Researcher: The target is a bacterial acylphosphatase: MQSNESRRCSVSDARLHAVVHGVVQGVNFRYFTVRLAQRLNLTGWVRNLGYDKVETVAEGPRDALNAFLEELRIGPSSARVTRVDVEWQKPTHEFSDFRVTYEEW

The starting nanobody, numbered sequentially, is: EVQLVESGGGLVQPGRSLTLSCAASGFSVSGYLMGWYRQAPGKQRELVAAIFRRTTYYADSVKGRFTISRDNAKNSIYLQMNSLRPEDTALYYCAADDIDNPGSEYWGQGTQVTVSS

Predicted starting complex, target first:
């Protein structure tokens, strides 16, 4: 007899794709994002995009993702966030941690 | 010098309450990502609750039973633990992270909570 006990995935889980615009590179934004996500028990990744953006994908409970998004709108103290483009997506559950991702060399 | 000093742990019966305190010095708790972690013997340390600016987070296992709070005037954070269970038995650590600055992660020595019938 198998119960529907805890899985990494739950009905309340969601996926957030966000692009943060502004003075957001060279200001520890990726470090800020990783630590915030880890403290909120989210999985996914963050990376620099172009010269003036930070891109992130995060999965987890919707309330944690809402908190994560609100903090991204502020950013670390040295950042100047001008816009956050947001897309809510179906979770894929493909991530096991939250880390900085880099382009291949 | 940055210090985090936890207090309030002890031995309690299931169903009872405890309040943990973490007094901080060397930085302002209002500017840091503050959290409570716990580690049971032989297990990995796990996040229990966190507070940053006006945002709070709780692990699923403690939602509805535990409350994190921050008192900026006393430069402290607290963990109110209600309806304690044997599985809450662990060494509870206060942690602080200046998430603007790599390597600015600080930990207390921990306070033991033992829940036993």
């Amino acid at each position: 007899m198998q119960s529907n006990e805890s899985r990494r995935c739950s009905v309340s889980d969601a996926r957030l794709h966000a692009v943060v615009h502004g003075v957001v590179q060279g200001v520890n934004f990726r470090y800020f994002t990783v630590r915030l996500a880890q403290r909120l028990n989210l999985t996914g990744w963050v990376r620099n995009l172009g010269y003036d953006k930070v891109e992130t994908v995060a999965e987890g409970p919707r309330d944690a993702l809402n908190a994560f998004l609100e903090e991204l709108r502020i950013g670390p103290s040295s950042a100047r966030v001008t816009r956050v483009d947001v897309e809510w997506q179906k979770p894929t559950h493909e991530f096991s941690d939250f880390r900085v991702t880099y382009e291949e060399w | 010098e940055v210090q985090l000093v936890e207090s309030g742990g002890g031995l309690v019966q299931p169903g009872r309450s405890l309040t943990l305190s973490c007094a901080a010095s060397g930085f302002s708790v209002s500017g840091y990502l503050m959290g409570w972690y716990r580690q049971a013997p032989g297990k990995q340390r796990e996040l229990v609750a966190a507070i940053f600016r006006r945002t709070t987070y709780y692990a699923d296992s403690v939602k509805g039973r535990f409350t994190i709070s921050r008192d900026n005037a006393k430069n402290s954070i607290y963990l109110q633990m209600n309806s304690l269970r044997p599985e809450d038995t662990a060494l509870y650590y206060c942690a602080a992270d200046d998430i603007d600055n790599p390597g600015s992660e600080y930990w207390g020595q921990g306070t033991q909570v033992t829940v036993s019938s």

Modeller: All structures and binding outcomes discussed here come from computation, not measurement.

Researcher: What does Y57T+D97N do? The binder's Tyr57, in CDR2, lies against target Leu40, Asn41 and Ala64 and hydrogen-bonds to Asn41. Its Asp97, in CDR3, forms salt bridges with target Arg35 and Arg39.

Modeller: Predicted affinity falls, so the starting design remains the template. No reliable pose emerges. Losing the aromatic ring or the negative charge could each hurt, but this design cannot separate them.

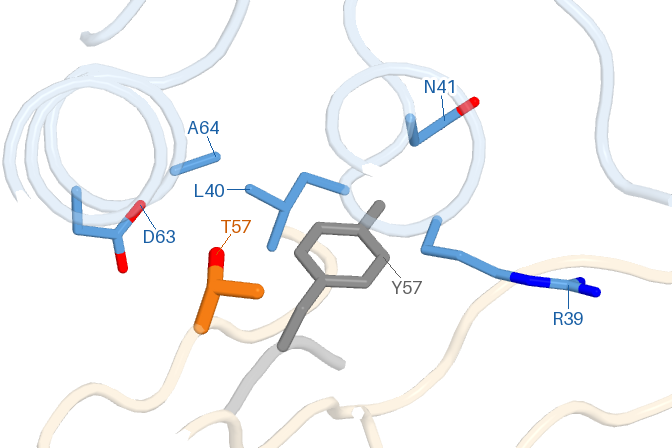
Y57T near target Leu40, Asn41 and Ala64, with the old side chain gray, the new one orange and target residues blue. In every panel, a dashed line is a polar contact in that particular model; the discussion ignores those that don't recur across predictions.

Researcher: And R53Y? Arg53 in CDR2 pairs with target Glu71, touches Ile74 and hydrogen-bonds to the Gly75 backbone.

Modeller: It is predicted to bind worse and is dropped. Its placement is uncertain, but neutral tyrosine cannot form the salt bridge, which probably matters.

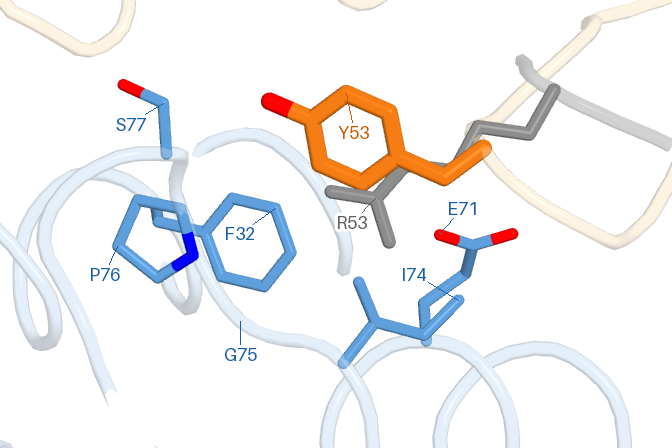
R53Y beside target Glu71, Ile74 and Gly75.

Researcher: What about I99L? Ile99 in CDR3 rests on the target's helical residues Phe32 and Arg35.

Modeller: Predicted affinity rises, and this becomes the template. Leu99 keeps those contacts and also reaches target Leu36. Leucine branches farther from the backbone, which may fit this patch better. Elsewhere, binder Asn101 gains a backbone hydrogen bond to target Tyr31, and binder Leu47 shifts from target Arg39 to Leu40.

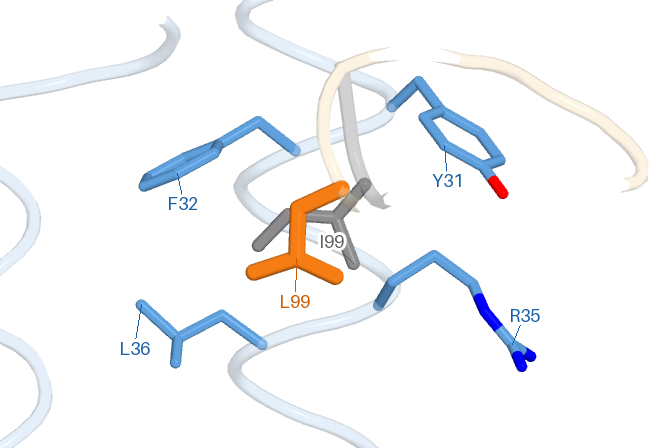
I99L among target Phe32, Arg35 and Leu36.

Researcher: How does L99I+G103D fare? In CDR3, Leu99 contacts target Phe32, Arg35 and Leu36, while Gly103 only grazes target Tyr31.

Modeller: It comes out far behind in the prediction, so Leu99 and Gly103 stay. There is no dependable pose. Restoring isoleucine presumably gives up the earlier gain, and aspartate may add a cost by crowding or constraining the loop.

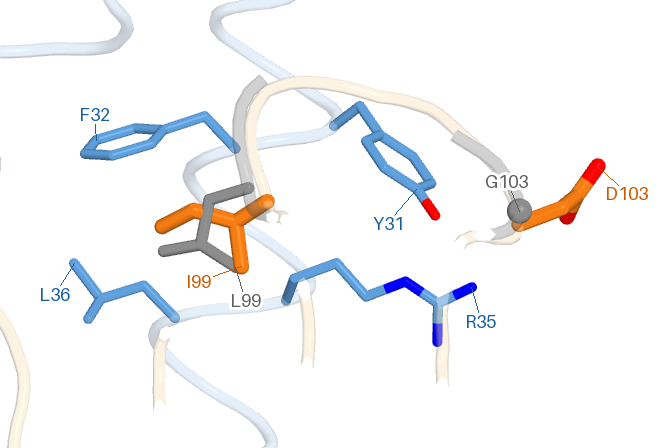
L99I+G103D near target Tyr31, Phe32, Arg35 and Leu36.

Researcher: Thr55 in CDR2 touches target Ala67 and hydrogen-bonds to Glu71. What happens with T55E?

Modeller: Predicted affinity is about the same, and the template keeps threonine. Glu55 leaves those partners and leans on target Glu70, suggesting that the threonine's contacts are replaceable.

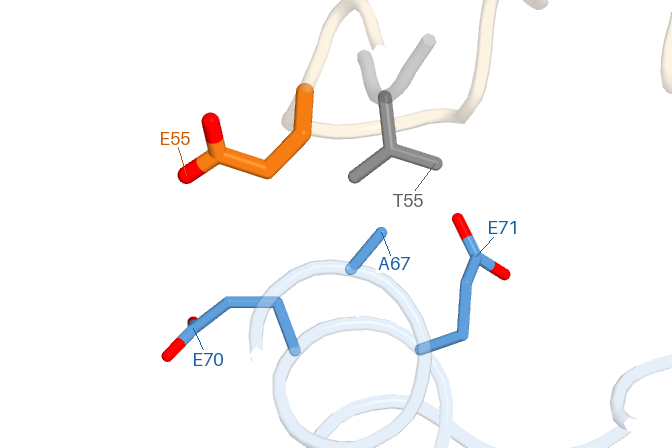
T55E beside target Ala67, Glu70 and Glu71.

Researcher: And R53N+T55S? Both binder residues engage target Glu71, with Arg53 also reaching target Ile74 and Gly75.

Modeller: The pair is disfavored by the calculation and set aside. Asn53 and Ser55 both hydrogen-bond to Glu71, and Asn53 still touches Ile74, but the salt bridge and the bonds to the target backbone disappear. Losing arginine's charge and reach is a plausible cause, though this design alone cannot establish that.

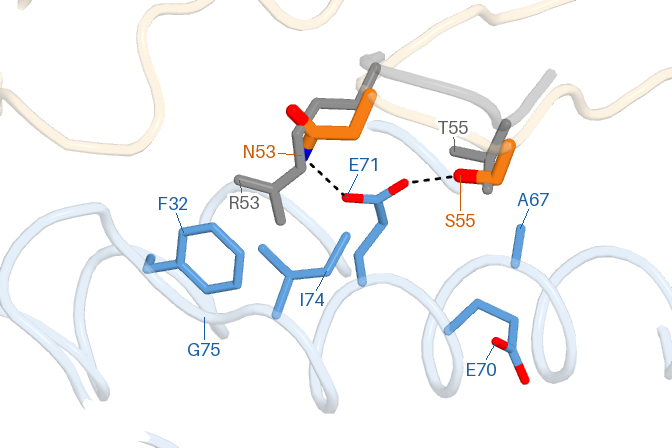
R53N+T55S near target Ala67, Glu71, Ile74 and Gly75.

Researcher: What does R53Y do on the Leu99 template, where Arg53 pairs with target Glu71 and bonds to the backbone of Glu71 and Gly75?

Modeller: Predicted affinity is far lower, and Arg53 stays. The complex cannot be placed with confidence. Tyrosine fares poorly on both templates, probably because this site suits a long, positive hydrogen-bond donor.

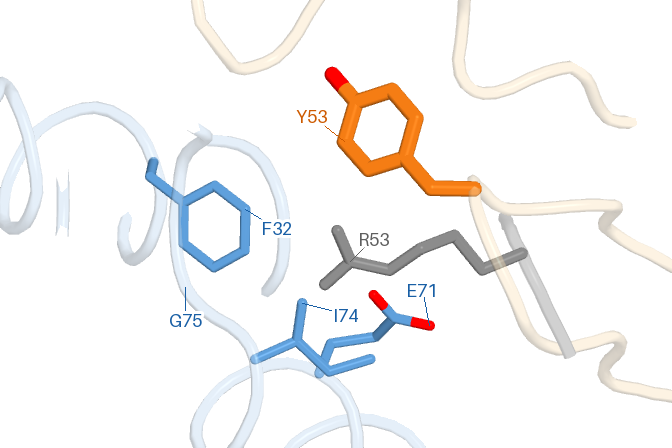
R53Y with target Phe32, Glu71, Ile74 and Gly75.

Researcher: What about L99V, where the binder's leucine sits against target Phe32, Arg35 and Leu36?

Modeller: That design is predicted to bind worse, so leucine is retained. Val99 touches Phe32 and Arg35 but misses Leu36, as isoleucine did. This supports the idea that reaching Leu36 gives leucine its advantage.

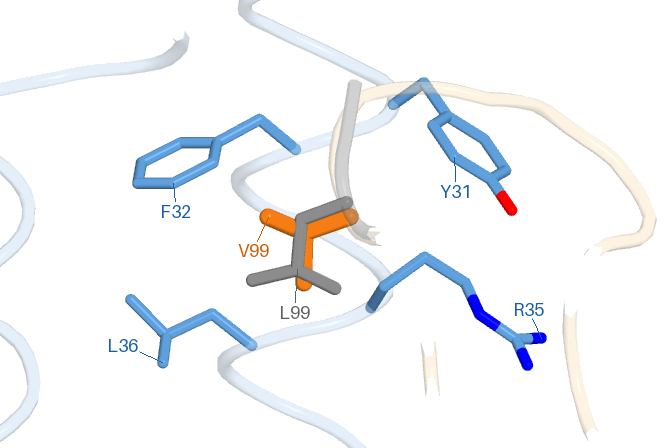
L99V among target Phe32, Arg35 and Leu36.

Researcher: Binder Asp97 bridges target Arg35 and Arg39. How does D97Q compare?

Modeller: Predicted affinity falls sharply, and the template is unchanged. No trustworthy pose is available. Glutamine can hydrogen-bond but is longer and uncharged, so these arginines likely favor a compact acid.

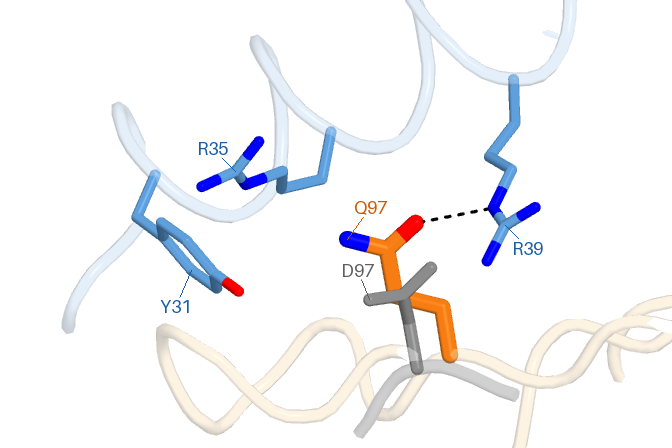
D97Q beside target Arg35 and Arg39.

Researcher: And T55S alone, replacing the binder threonine that contacts target Ala67 and Glu71?

Modeller: It comes out about level in the prediction and is not adopted. Ser55 keeps the hydrogen bond to Glu71 but loses the packing, so threonine's methyl group seems to add little. That points to R53N as the costly part of R53N+T55S.

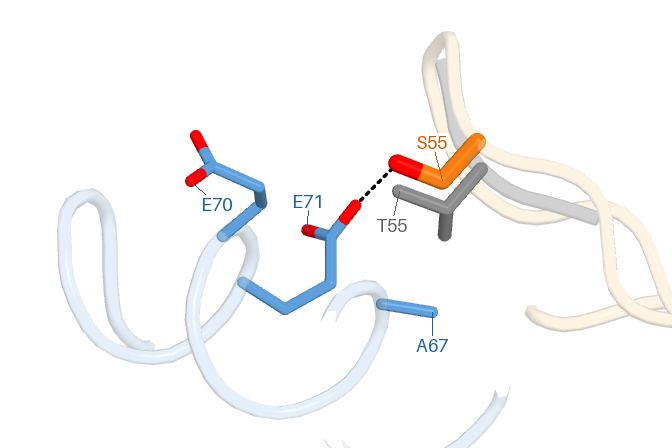
T55S near target Ala67, Glu70 and Glu71.

Researcher: Glu105 in CDR3 forms salt bridges with target Arg35 and Arg39. What follows from E105R?

Modeller: Predicted affinity is lower, so Glu105 stays. Arg105 touches Arg39 but puts a positive charge close to both target arginines, making repulsion the likely cause. The backbone bond from binder Asn101 to target Tyr31 also goes.

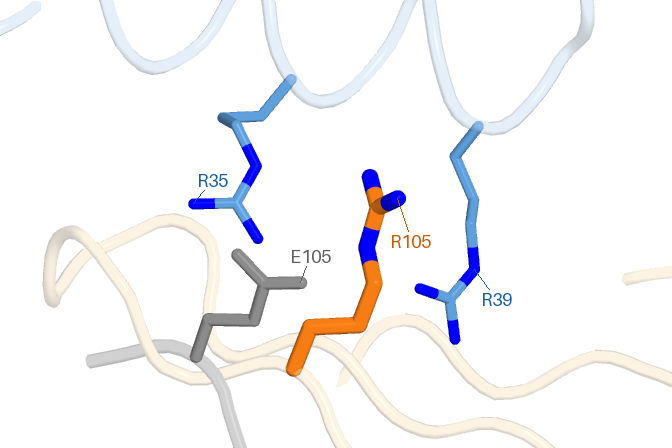
E105R beside target Arg35 and Arg39.

Researcher: What about L99S+E105D? Binder Leu99 covers target Phe32, Arg35 and Leu36, and binder Glu105 pairs with the arginines.

Modeller: The calculation strongly disfavors it, and neither mutation is kept. Its contacts cannot be read reliably. Serine removes hydrophobic bulk, while aspartate keeps the charge on a shorter arm, and either could contribute.

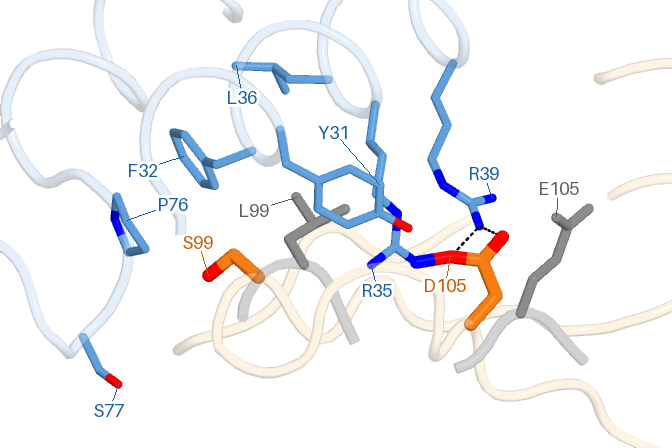
L99S+E105D near target Phe32, Arg35, Leu36 and Arg39.

Researcher: And P102F+E105Y? Pro102 in CDR3 lies against target Tyr31, and Glu105 has those same salt bridges.

Modeller: Predicted affinity hardly moves, and the template stands. Phe102 still meets Tyr31, and Tyr105 rests on target Arg39. The salt bridges from position 105 vanish, as do binder Asp100's hydrogen bonds to target Ser77. Aromatic packing may compensate, but the effect of each mutation is unresolved.

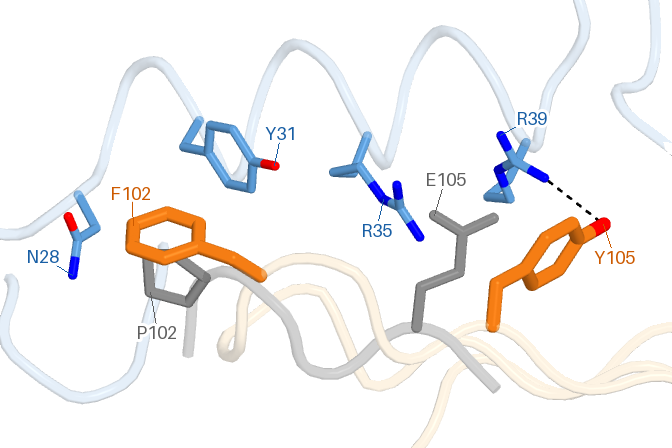
P102F+E105Y with target Tyr31, Arg35 and Arg39.

Researcher: How does L33F+A96F do? Leu33 in CDR1 contacts target Leu36 and Arg39, while Ala96 in CDR3 just brushes Arg39.

Modeller: It is predicted to bind about as well as the template and is not carried forward. Phe33 touches only Arg39, and Phe96 makes no lasting target contact. Binder Asp60 gains a hydrogen bond to target Ser12, and binder Trp107 meets Arg39, without evident net benefit.

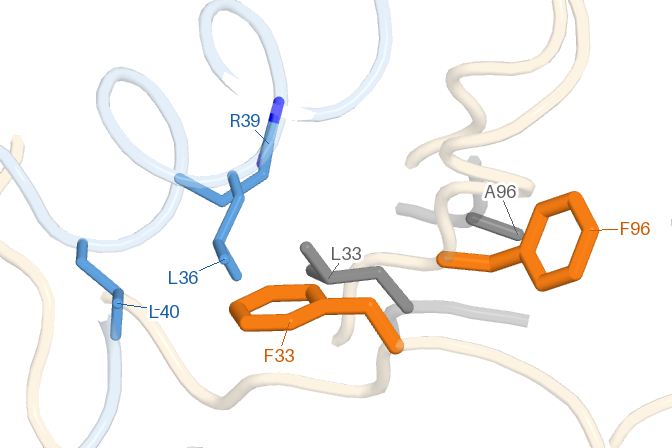
L33F+A96F near target Leu36, Arg39 and Leu40.

Researcher: Asp100 in CDR3 sits on a target loop, touching Pro76 and hydrogen-bonding to Ser77. What does D100G do?

Modeller: It comes out behind in the prediction and is dropped. Gly100 makes a backbone hydrogen bond to target Asn28 but loses Pro76 and Ser77. A side chain here probably helps anchor CDR3, and glycine may also loosen the loop.

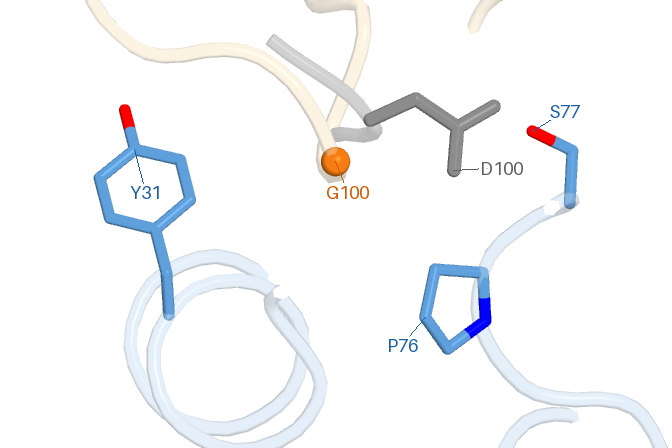
D100G beside target Tyr31, Pro76 and Ser77.

Researcher: What about L33F alone, at the binder leucine touching target Leu36 and Arg39?

Modeller: Predicted affinity is much higher, and this becomes the template. Phe33 keeps both contacts and extends to target Leu40, and the bond from binder Asp60 to target Ser12 appears again. The larger ring likely covers this helical surface more fully. The comparison implies that A96F cancels the benefit, perhaps by crowding Phe33.

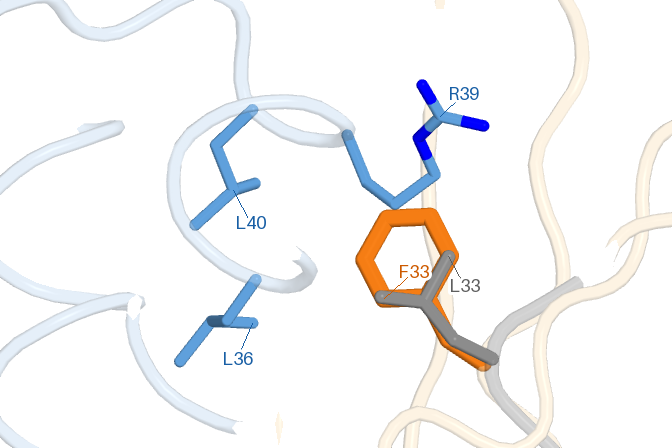
L33F against target Leu36, Arg39 and Leu40.

Researcher: On this template, binder Asp97 pairs with target Arg35 and touches Arg39. What happens with D97K?

Modeller: It is predicted to bind far worse, so Asp97 stays. No convincing pose results, but lysine would bring positive charge toward the arginines. Every design that removes this acid falls behind, consistent with a need for negative charge.

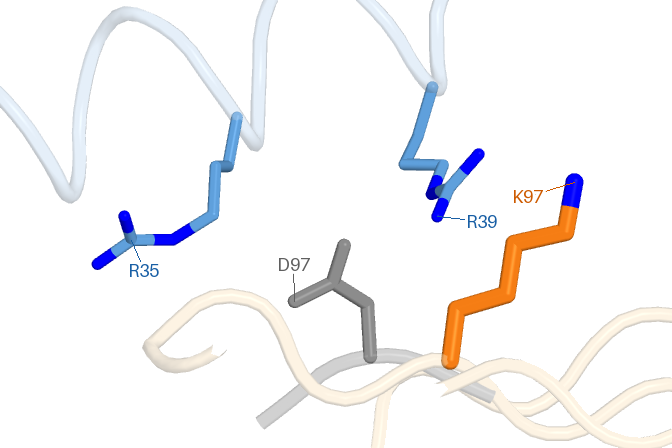
D97K beside target Arg35 and Arg39.

Researcher: And G31T+D100E? Gly31 in CDR1 has no stable target contact, while binder Asp100 touches target Pro76 and hydrogen-bonds to Asn28 and Ser77.

Modeller: The pair is favored by the calculation and becomes the template. Glu100 keeps those contacts and adds a hydrogen bond to the Ser77 backbone, while Thr31 finds no steady partner on the target. Glutamate's extra reach may help, but aspartate makes that same bond in earlier templates, so the contacts do not fully explain the gain. Neither mutation can take the credit alone.

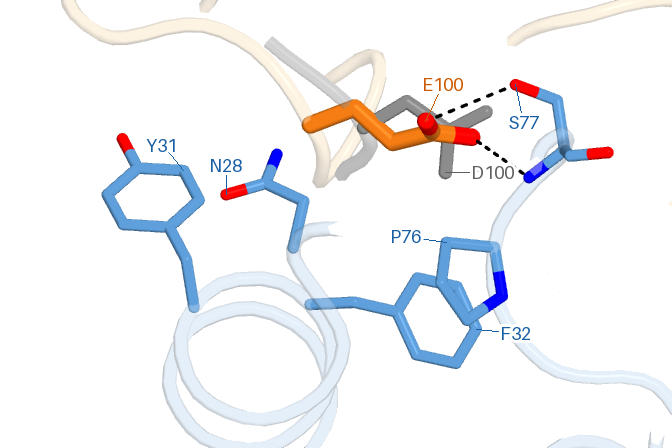
D100E near target Asn28, Pro76 and Ser77.

Researcher: Which design is best overall?

Modeller: The one carrying G31T+L33F+I99L+D100E. It is predicted to bind far better than the start, and its interface is modelled with confidence: EVQLVESGGGLVQPGRSLTLSCAASGFSVSTYFMGWYRQAPGKQRELVAAIFRRTTYYADSVKGRFTISRDNAKNSIYLQMNSLRPEDTALYYCAADDLENPGSEYWGQGTQVTVSS

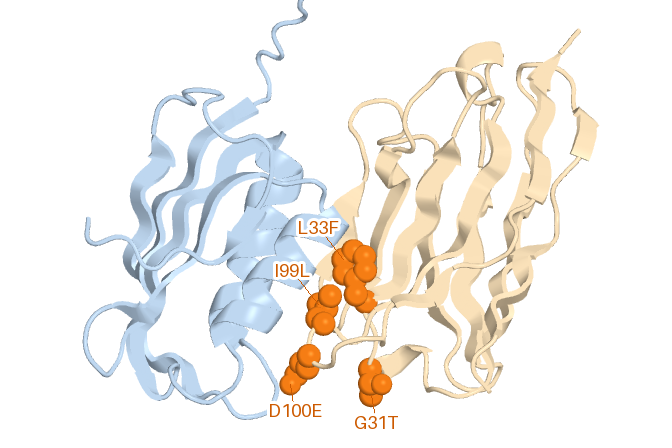
The final complex, with the target pale blue, the binder pale orange and the side chains that differ from the start as orange spheres.

Researcher: What does this target want from a binder?

Modeller: The predictions favor well-fitted hydrophobic side chains along the target's helical surface from Phe32 to Leu40: phenylalanine at binder position 33 and leucine at 99, both reaching target Leu36. They also favor complementary charges, with binder Asp97 and Glu105 facing target Arg35 and Arg39, and binder Arg53 facing target Glu71. Binder position 100 suits an acidic side chain that hydrogen-bonds to target Ser77. Position 55 is tolerant, accepting threonine, serine or glutamate, and Glu105 can give way to tyrosine, at least alongside P102F.

On the binder, the predictions argue against positive charge at 97 or 105, a neutral amide at 97, replacing Arg53, smaller or beta-branched residues at 99, glycine at 100, and phenylalanine at 96 together with Phe33.